Biochemist: The target is a cupredoxin-like domain-containing protein from Pseudomonadota: MRGALLAALLAGAAGAAELPSYTITARDGRLTPAALSAPAGQRIKLNIVNAGRSPIEFENLRLRVEKVLAPGARSFVVLNPLRPGEYRFIDEFHPATGLFVLTLR

The starting binder is a nanobody, with residues numbered sequentially along the chain: EVQLVESGGGLVKPGGSLRLSCAASGFVSPSDAEAWFRQAPGKEREFVSKITGDGKTKYADSVKGRFTISRDNAKNSLYLQMNSLRAEDTAVYYCARLPLRPDTSYAIWGQGTLVTVSS

Predicted structure:
């Protein structure tokens, strides 16, 4: 006697759960927020928005992040899981003021 | 007030070469960063190349090995030598200058020069 098998359909929801996501806005030499904290050991998405009148170069060479954005442009980077620590991102077009610090804990 | 004027654009066949120039009027500092950007129809303006005040260069991956940025500080001029041109290089090319001063937070842009790469 064969019992009925209930096949559970794995519904891959359209728009599956998004990565933890943070937005860094560049405006004329400044990055906002200048710092944030997030849990370590997970993938995260950083959205970069250039709202200023200058190009930016959002960069961390150790992490191989290098995004150059014209005024009005948007981009993103997805970071692989990282160890706890501080990760510094520089706007290389505005090195005197363009600093963002990601603290992973 | 500083103005930037690009020149040297035109129509060229694939595989050909062009040299773009960007002349600055007014006083500019050799410490400024200078860059080329381009905008193809229907696309956002994208990075091509930069040169920093200390002379270090950077290129977009799509142009490495084909394009060369250079400058002549005595003439207040920035150049882009473009070799091995491809159809996808068709765009309006803009120069930009970023004064590396504490009180300056935005770039000065040229008006653009059109490069068309077509058979």
């Amino acid at each position: 006697m064969r019992g009925a098998l209930l096949a559970a359909l794995l519904a891959g929801a359209a728009g599956a759960a998004e990565l933890p996501s943070y937005t860094i806005t560049a405006r004329d030499g400044r990055l906002t927020p200048a710092a944030l904290s997030a849990p370590a050991g997970q993938r995260i998405k950083l959205n970069i928005v250039n709202a200023g009148r200058s190009p930016i170069e959002f960069e961390n060479l150790r992490l191989r992040v290098e995004k150059v954005l014209a005024p009005g442009a948007r981009s993103f980077v997805v970071l692989n899981p990282l160890r706890p620590g501080e990760y510094r991102f520089i706007d290389e077009f505005h090195p005197a003021t363009g600093l963002f610090v990601l603290t992973l804990r | 007030e500083v103005q930037l004027v690009e020149s040297g654009g035109g129509l060229v066949k694939p595989g050909g070469s062009l040299r773009l120039s960007c002349a600055a009027s007014g006083f500019v500092s050799p410490s400024d960063a200078e860059a080329w950007f381009r905008q193809a129809p229907g696309k956002e303006r994208e990075f091509v190349s930069k040169i920093t005040g200390d002379g270090k260069t950077k290129y977009a991956d799509s142009v490495k090995g084909r394009f060369t940025i250079s400058r002549d500080n005595a003439k207040n001029s920035l150049y882009l030598q473009m070799n091995s041109l491809r159809a996808e290089d068709t765009a309006v090319y803009y120069c930009a200058r970023l004064p590396l001063r504490p009180d300056t937070s935005y770039a000065i842009w040229g008006q653009g020069t059109l490069v068309t790469v077509s058979s």

Where do they meet?

Structural biologist: The complexes are computed models, so every binding outcome is a prediction rather than a measurement. The nanobody's framework residues Phe37, Arg45, Phe47 and Trp109 cover a nonpolar patch formed by target Pro55, Val68, Ala70 and Pro71. In CDR2, Lys50 forms a salt bridge with target Glu57, and Lys58 with target Glu57 and Glu66. In CDR3, Leu98 rests against target Pro55, Phe93 and His94, Leu100 meets target Pro95, and residues 105 to 107 make backbone hydrogen bonds to target Ser54.

Biochemist: Each round mutates the parent, the best nanobody so far. What do Thr104→Asp and Tyr106→Asp do?

Structural biologist: Predicted affinity is lower. Within CDR3, Thr104 has no consistent contact, but Tyr106 lies against target Arg53. Aspartate might seem a good partner for arginine, yet the mutant cannot be placed reliably. Losing the aromatic surface may cost more than the charges return.

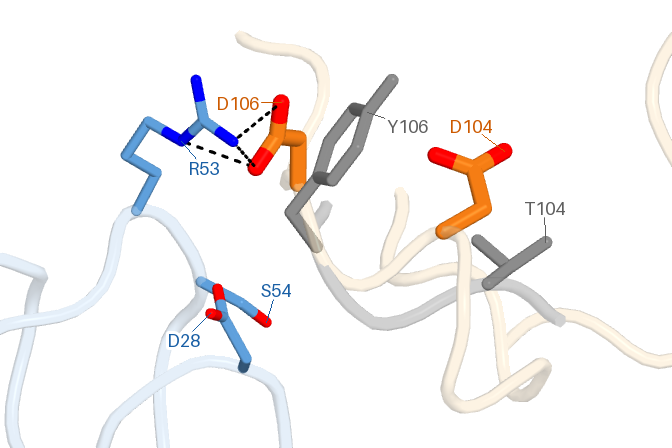
Tyr106→Asp and Thr104→Asp near target Asp28, Arg53 and Ser54, with old side chains gray, new ones orange and target residues blue. Here and below, any dashes link polar atoms that lie close in one sampled model; some don't hold up in repeat predictions, and the text doesn't count them.

Biochemist: What about Leu98→Ile and Asp103→Gly, also in CDR3?

Structural biologist: Predicted affinity is much higher, and this becomes the parent. Ile98 meets target Pro55, Phe93 and His94 as leucine does, and neither residue at 103 has a lasting contact. Nanobody Pro102 gains contact with target Thr97, while Ser105 lets go of target Asp28 and Ser54. Isoleucine's branching or glycine's flexibility may help the loop settle, but their effects are not separated.

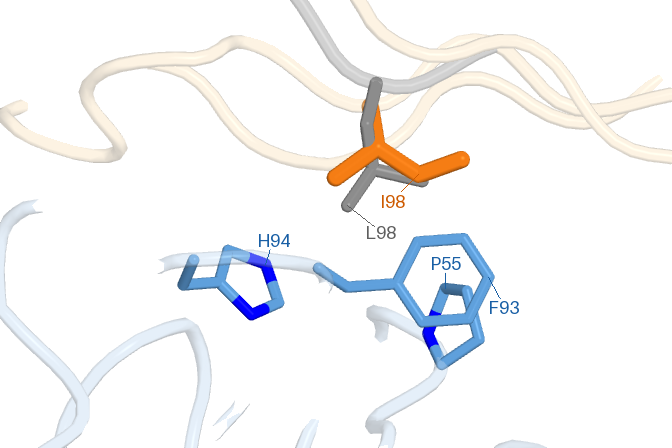
Leu98→Ile beside target Pro55, Phe93 and His94.

Biochemist: And Pro99→Gln with Leu100→Ile?

Structural biologist: They are predicted to destabilize the complex. Pro99 only grazes target Phe93 and His94, and glutamine finds no regular partner. Ile100 loses leucine's contact with target Pro95 and just brushes Phe93. Nanobody Ile98 and Pro102 also part from target His94 and Thr97, respectively, suggesting a wider change in CDR3 shape.

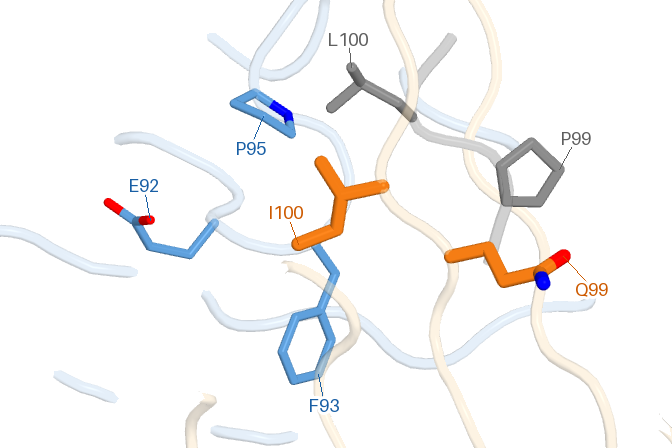
Leu100→Ile and Pro99→Gln with target Glu92, Phe93 and Pro95.

Biochemist: How do Lys58→Asn and Tyr106→Trp fare?

Structural biologist: Predicted affinity is much lower. Short, neutral Asn58 loses the salt bridges to target Glu57 and Glu66. Trp106 still touches target Asp28 and Arg53, as the parent's tyrosine does, but lacks its hydrogen bond to Arg53. These polar losses probably outweigh new contacts from nanobody Ala33 to target Phe93 and from Ser105 to target His94.

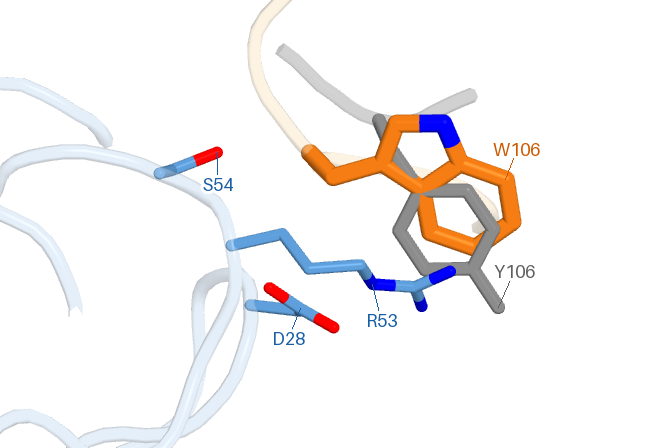
Tyr106→Trp beside target Asp28, Arg53 and Ser54.

Biochemist: What happens with Ile98→Leu and Pro102→Asn?

Structural biologist: The pair is predicted to destabilize the complex greatly. Leu98 keeps the same partners, but Asn102 loses proline's contacts with target Gly29, His94 and Thr97. Nanobody Ser105 gains a backbone hydrogen bond to target His94, apparently not enough to compensate. Proline's rigid ring may hold the loop against the target, though the reversal at 98 could also matter.

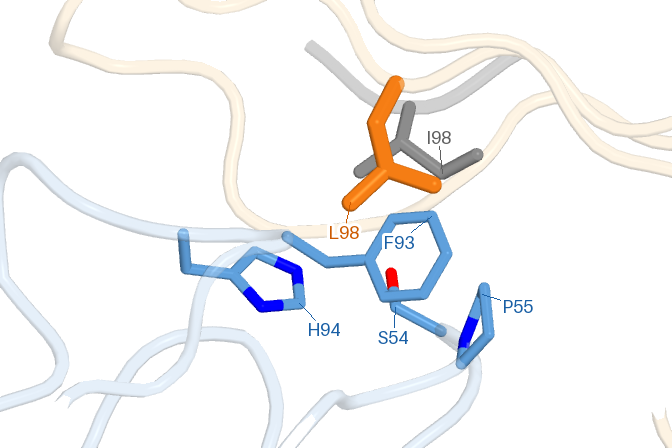
Ile98→Leu among target Ser54, Pro55, Phe93 and His94.

Biochemist: What about Lys50→Leu and Ala107→Ile?

Structural biologist: Predicted affinity is far lower, with no dependable model of the complex. In the parent, Lys50 pairs with target Glu57 and leans on Phe93, while Ala107 sits against target Ser54 with a backbone hydrogen bond. Leucine cannot make that salt bridge, and isoleucine adds bulk, so either could contribute.

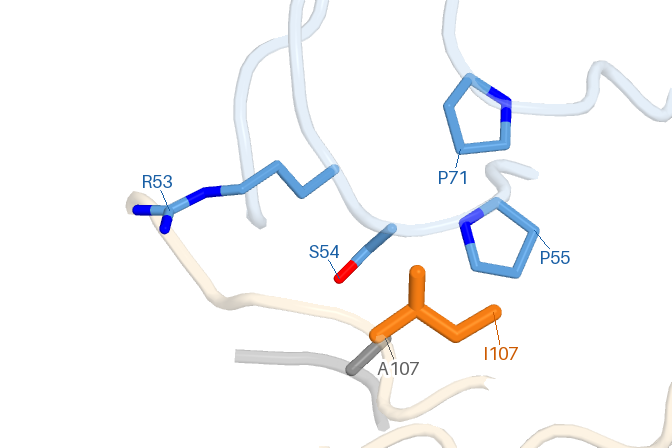
Ala107→Ile overlaid on the parent's pose, with target Arg53, Ser54, Pro55 and Pro71.

Biochemist: And Lys50→Tyr with Arg101→Ile?

Structural biologist: Here predicted affinity is lower. Tyr50 hydrogen-bonds to target Glu57 and touches target Val68 and Phe93, while CDR3 position 101 stays without a firm contact. Neighboring contacts shift, with nanobody Lys58 gaining packing on target Val68 and losing it on Glu57. A neutral hydrogen bond may be an incomplete substitute for lysine's charge pair.

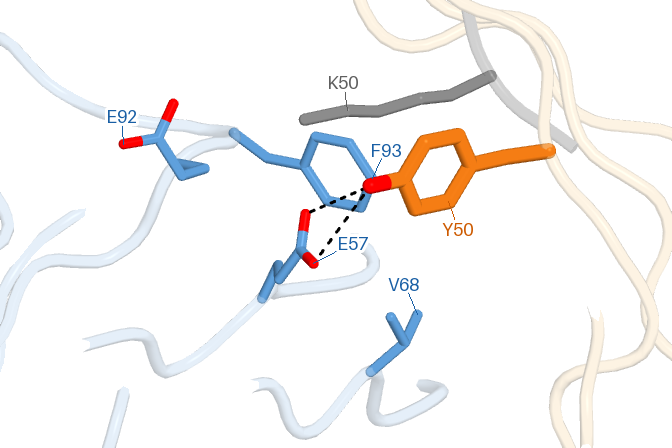
Lys50→Tyr with target Glu57, Val68, Glu92 and Phe93.

Biochemist: How about Lys50→Ser together with Ala107→Ile?

Structural biologist: They are predicted to destabilize the complex severely, and the binding arrangement becomes uncertain. Serine has neither lysine's charge for target Glu57 nor its long chain for target Phe93. That is a plausible cause, but Ile107 is present again and could disturb the contact with target Ser54.

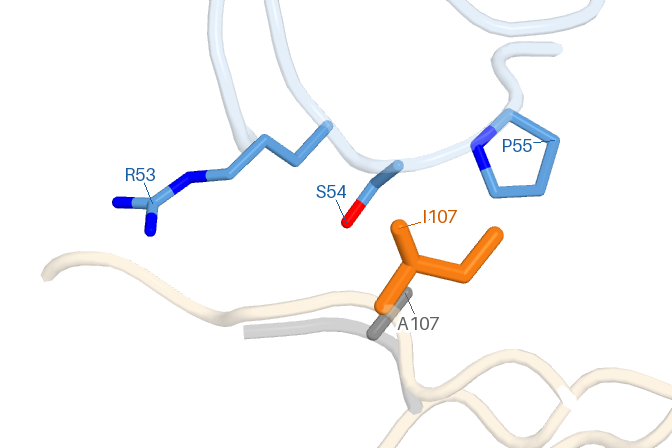
Ala107→Ile superimposed on the parent's pose, near target Arg53, Ser54 and Pro55.

Biochemist: What do Gly103→Asp and Tyr106→Ile do?

Structural biologist: Predicted affinity is about the same, so the parent stays. Position 103 still has no stable partner. Ile106 keeps contact with target Asp28 and Arg53 without tyrosine's hydrogen bond. Unless the mutations offset each other, that bond and Gly103 are dispensable, which points toward Ile98 in the earlier gain and Asn58 in the loss with Trp106.

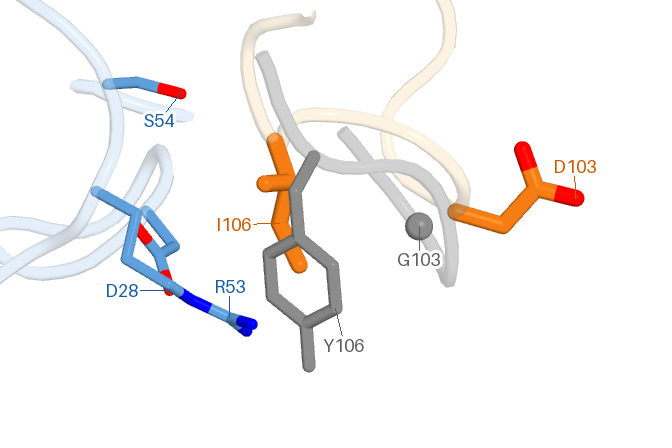
Tyr106→Ile and Gly103→Asp with target Asp28, Arg53 and Ser54.

Biochemist: And Ala33→Ile in CDR1, with Ala107→Leu?

Structural biologist: These are predicted to stabilize the complex, and both carry forward into the new parent. Ala33 scarcely reaches target Phe93, whereas isoleucine rests against it. Leu107 lies along target Arg53 and Ser54, although alanine's backbone hydrogen bond is gone and nanobody Tyr106 stops packing against target Asp28 and Arg53. Added nonpolar contact at either position may more than repay those losses.

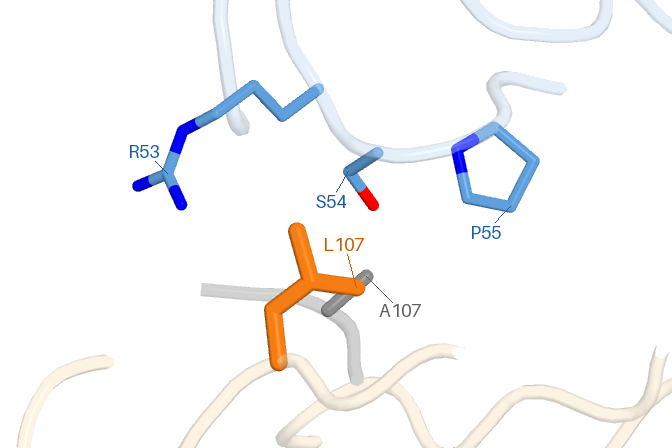
Ala107→Leu beside target Arg53, Ser54 and Pro55.

Biochemist: From that parent, what about Lys58→Phe and Leu107→Ala?

Structural biologist: Predicted affinity is much lower, and no trustworthy pose emerges. Phenylalanine cannot replace the salt bridges to target Glu57 and Glu66, and alanine offers less surface to target Arg53 and Ser54. Since earlier parents accommodate Ala107, the missing charge is the likelier cause.

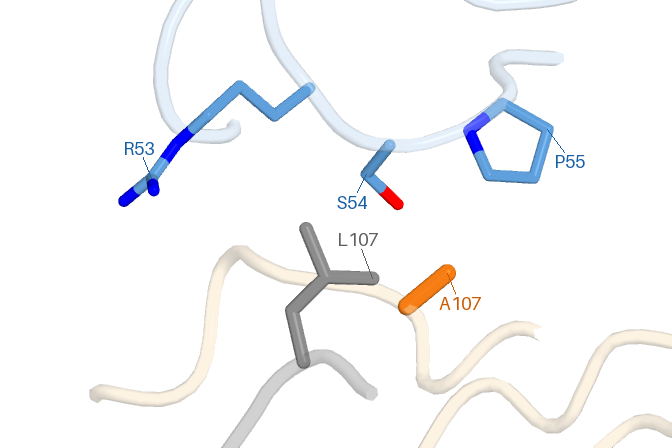
Leu107→Ala near target Arg53, Ser54 and Pro55.

Biochemist: What follows from Ile33→Val and Arg101→Pro?

Structural biologist: They are predicted to destabilize the complex sharply, leaving the new contacts unclear. Valine shortens the side chain resting on target Phe93. Arg101 only skims target Ala96, so its contacts explain little, but proline restricts the backbone and might distort CDR3.

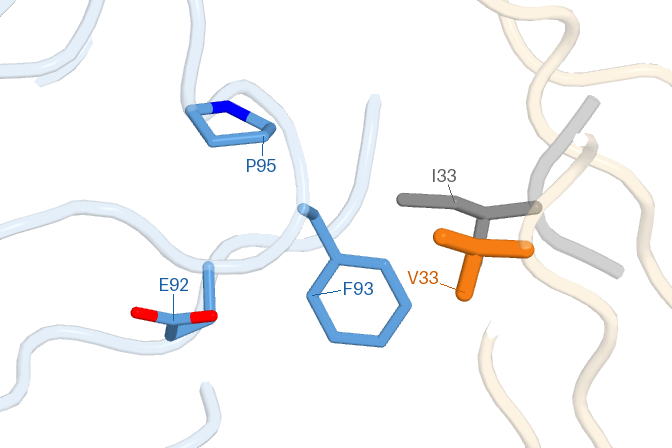
Ile33→Val with target Glu92, Phe93 and Pro95.

Biochemist: And Lys58→Tyr with Ile98→Val?

Structural biologist: Predicted affinity is far lower, and the nanobody has no convincing placement. Tyrosine's hydroxyl can donate a hydrogen bond, but it brings no positive charge to target Glu57 and Glu66. Valine also removes a carbon from the side chain facing target Pro55, Phe93 and His94. This round cannot separate the two.

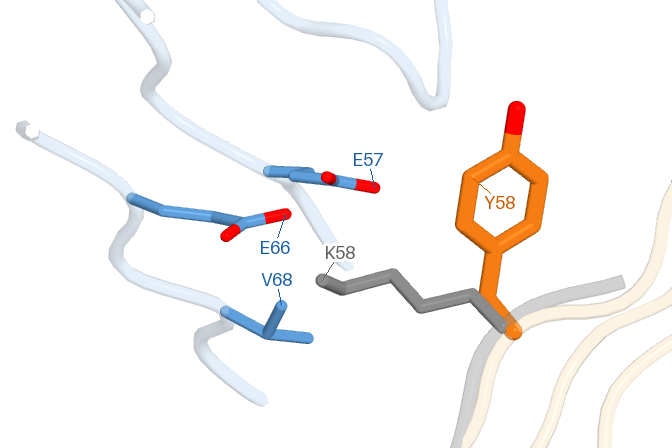
Lys58→Tyr laid onto the parent's pose, with target Glu57, Glu66 and Val68.

Biochemist: How do Lys58→His and Leu100→Ile compare with the parent?

Structural biologist: Their predicted affinity is much lower, with the geometry unresolved. Histidine is shorter than lysine and mostly uncharged at neutral pH, so it probably cannot bridge target Glu57 and Glu66. Ile100 may also lose target Pro95, as it does when paired with Gln99.

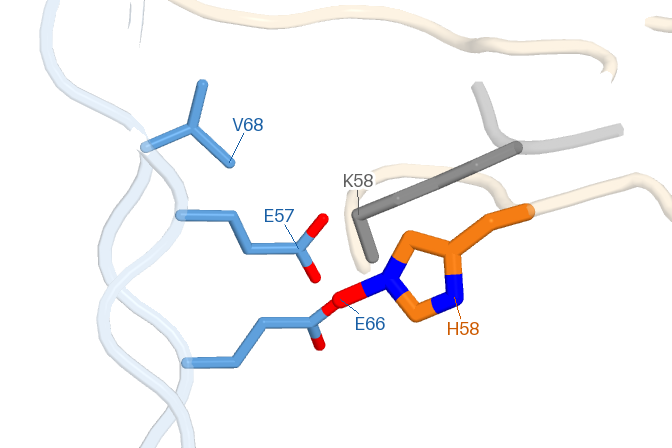
Lys58→His beside target Glu57, Glu66 and Val68.

Biochemist: What about Glu34→Leu and Leu100→Lys?

Structural biologist: The combination is predicted to destabilize the complex greatly, and its model is too uncertain to read. Glu34 in CDR1 has no persistent target contact, so any effect there may be indirect. Lys100 puts a charge where leucine covers the nonpolar ring of target Pro95, a likely mismatch.

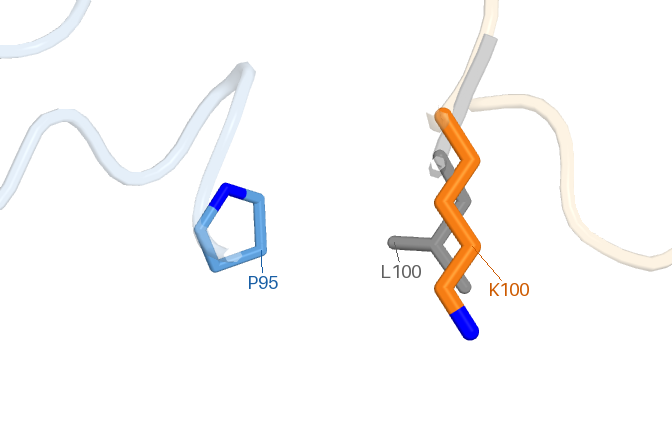
Leu100→Lys next to target Pro95.

Biochemist: And Pro102→Gly with Leu107→Thr?

Structural biologist: Predicted affinity is much lower. Gly102 loses proline's contact with target Thr97. Thr107 hydrogen-bonds to target Ser54 and touches target Pro55, but leaves Arg53. Nanobody Ala35 and Phe37 also lose target Phe93, and Ile98 loses target His94. A floppier loop, a more polar residue at 107, or both may loosen the nonpolar center.

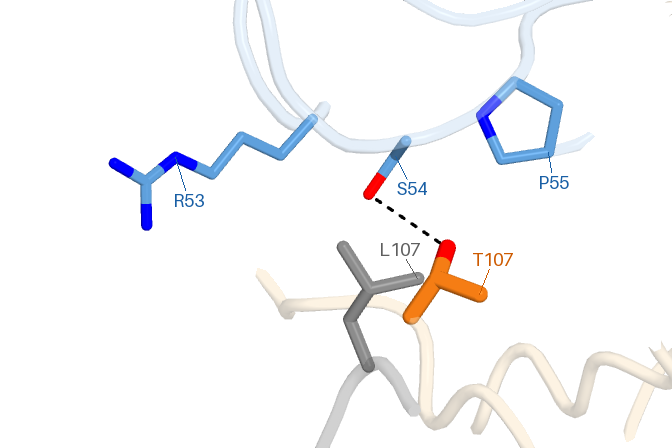
Leu107→Thr with target Arg53, Ser54 and Pro55.

Biochemist: What happens with Ile98→Val and Leu107→Val?

Structural biologist: Predicted affinity is essentially unchanged, and the parent is kept. Both valines retain their predecessors' partners. Nanobody Tyr106 gains target Asp28, while Phe47 loses target Phe93 and Pro102 loses target Thr97. Smaller branched side chains seem acceptable here, which casts suspicion on Tyr58 in the earlier round containing Val98.

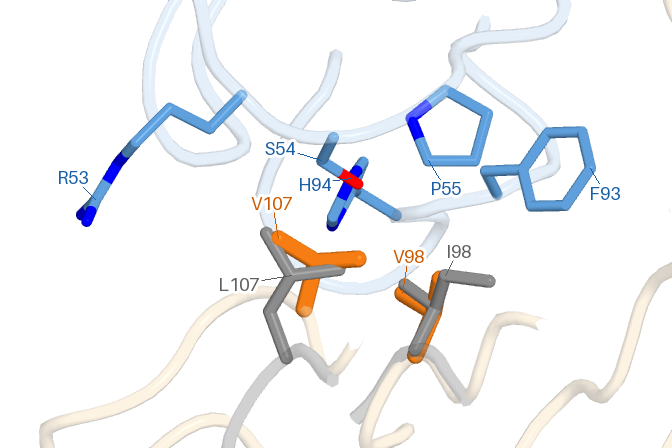
Ile98→Val and Leu107→Val among target Arg53, Ser54, Pro55, Phe93 and His94.

Biochemist: How about Ile33→Ala and Leu100→Lys?

Structural biologist: They are predicted to destabilize the complex substantially. Ala33 no longer reaches target Phe93, and Lys100 only brushes target Pro95 and Ala96. The nanobody shifts, gaining other CDR3 contacts but pulling Ala35 off target Phe93, and its Phe37 and Arg45 off target Ala70. The two replaced side chains may together help fix its orientation.

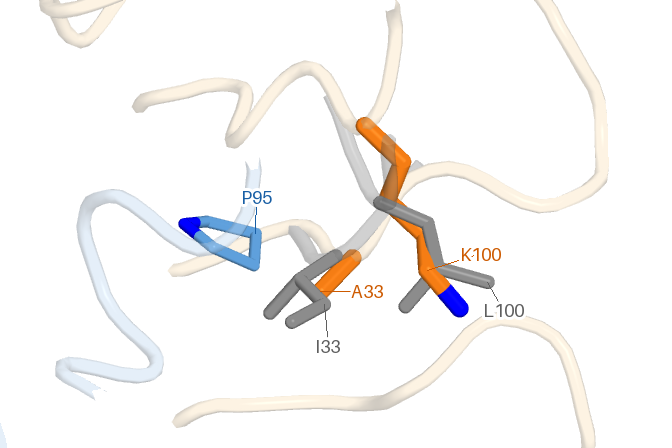
Leu100→Lys and Ile33→Ala with target Pro95, the parent overlaid on the new pose.

Biochemist: And Ala35→Gly with Arg101→Glu?

Structural biologist: Predicted affinity is far lower, without a reliable bound structure. Glycine removes the CDR1 methyl group touching target Phe93 and may loosen the backbone. Glu101 reverses the charge of a residue that hardly meets target Ala96, so the contacts say little about its share.

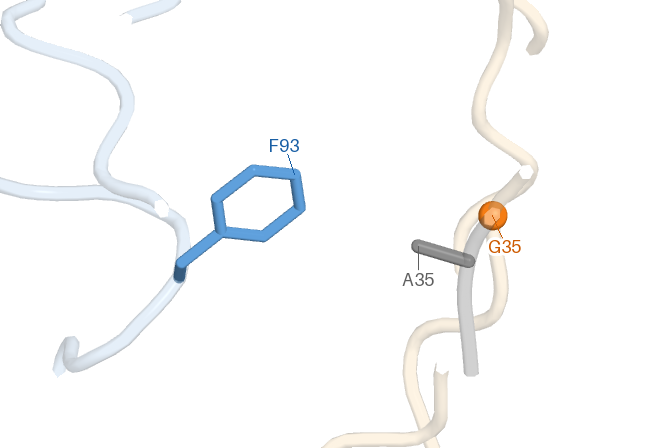
Ala35→Gly beside target Phe93.

Biochemist: Which design is best overall?

Structural biologist: The one carrying Ala33→Ile, Leu98→Ile, Asp103→Gly and Ala107→Leu. Its predicted affinity is much higher than the starting nanobody's, and its interface is modeled with confidence.

Its sequence is: EVQLVESGGGLVKPGGSLRLSCAASGFVSPSDIEAWFRQAPGKEREFVSKITGDGKTKYADSVKGRFTISRDNAKNSLYLQMNSLRAEDTAVYYCARIPLRPGTSYLIWGQGTLVTVSS

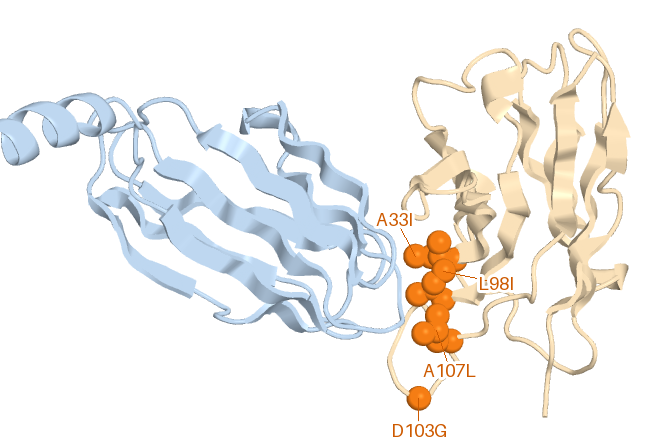
The final complex, with the target pale blue, the nanobody pale orange and side chains that differ from the start as orange spheres.

Biochemist: So what does this target want from a binder?

Structural biologist: The predictions favor nonpolar packing beside positive charge, though paired mutations make individual preferences inferences. Nanobody Ile33, Ala35, Phe37, Phe47 and Ile98 surround target Phe93, with Leu100 on target Pro95 and Pro102 on target Thr97. Framework Arg45 and Trp109 extend the contact to target Ala70, Pro71 and Pro55, although no round tests the framework. Nanobody Lys50 and Lys58 supply long, charged side chains for target Glu57 and Glu66, and every variant replacing either has lower predicted affinity.

The models favor isoleucine at 98 and leucine at 107, with valine tolerated at both, and allow some freedom at 103 and 106. They argue against removing the CDR2 charges, shrinking residues 33 or 35, replacing Leu100 with lysine or isoleucine, putting aspartates at both 104 and 106, or giving up the CDR3 prolines.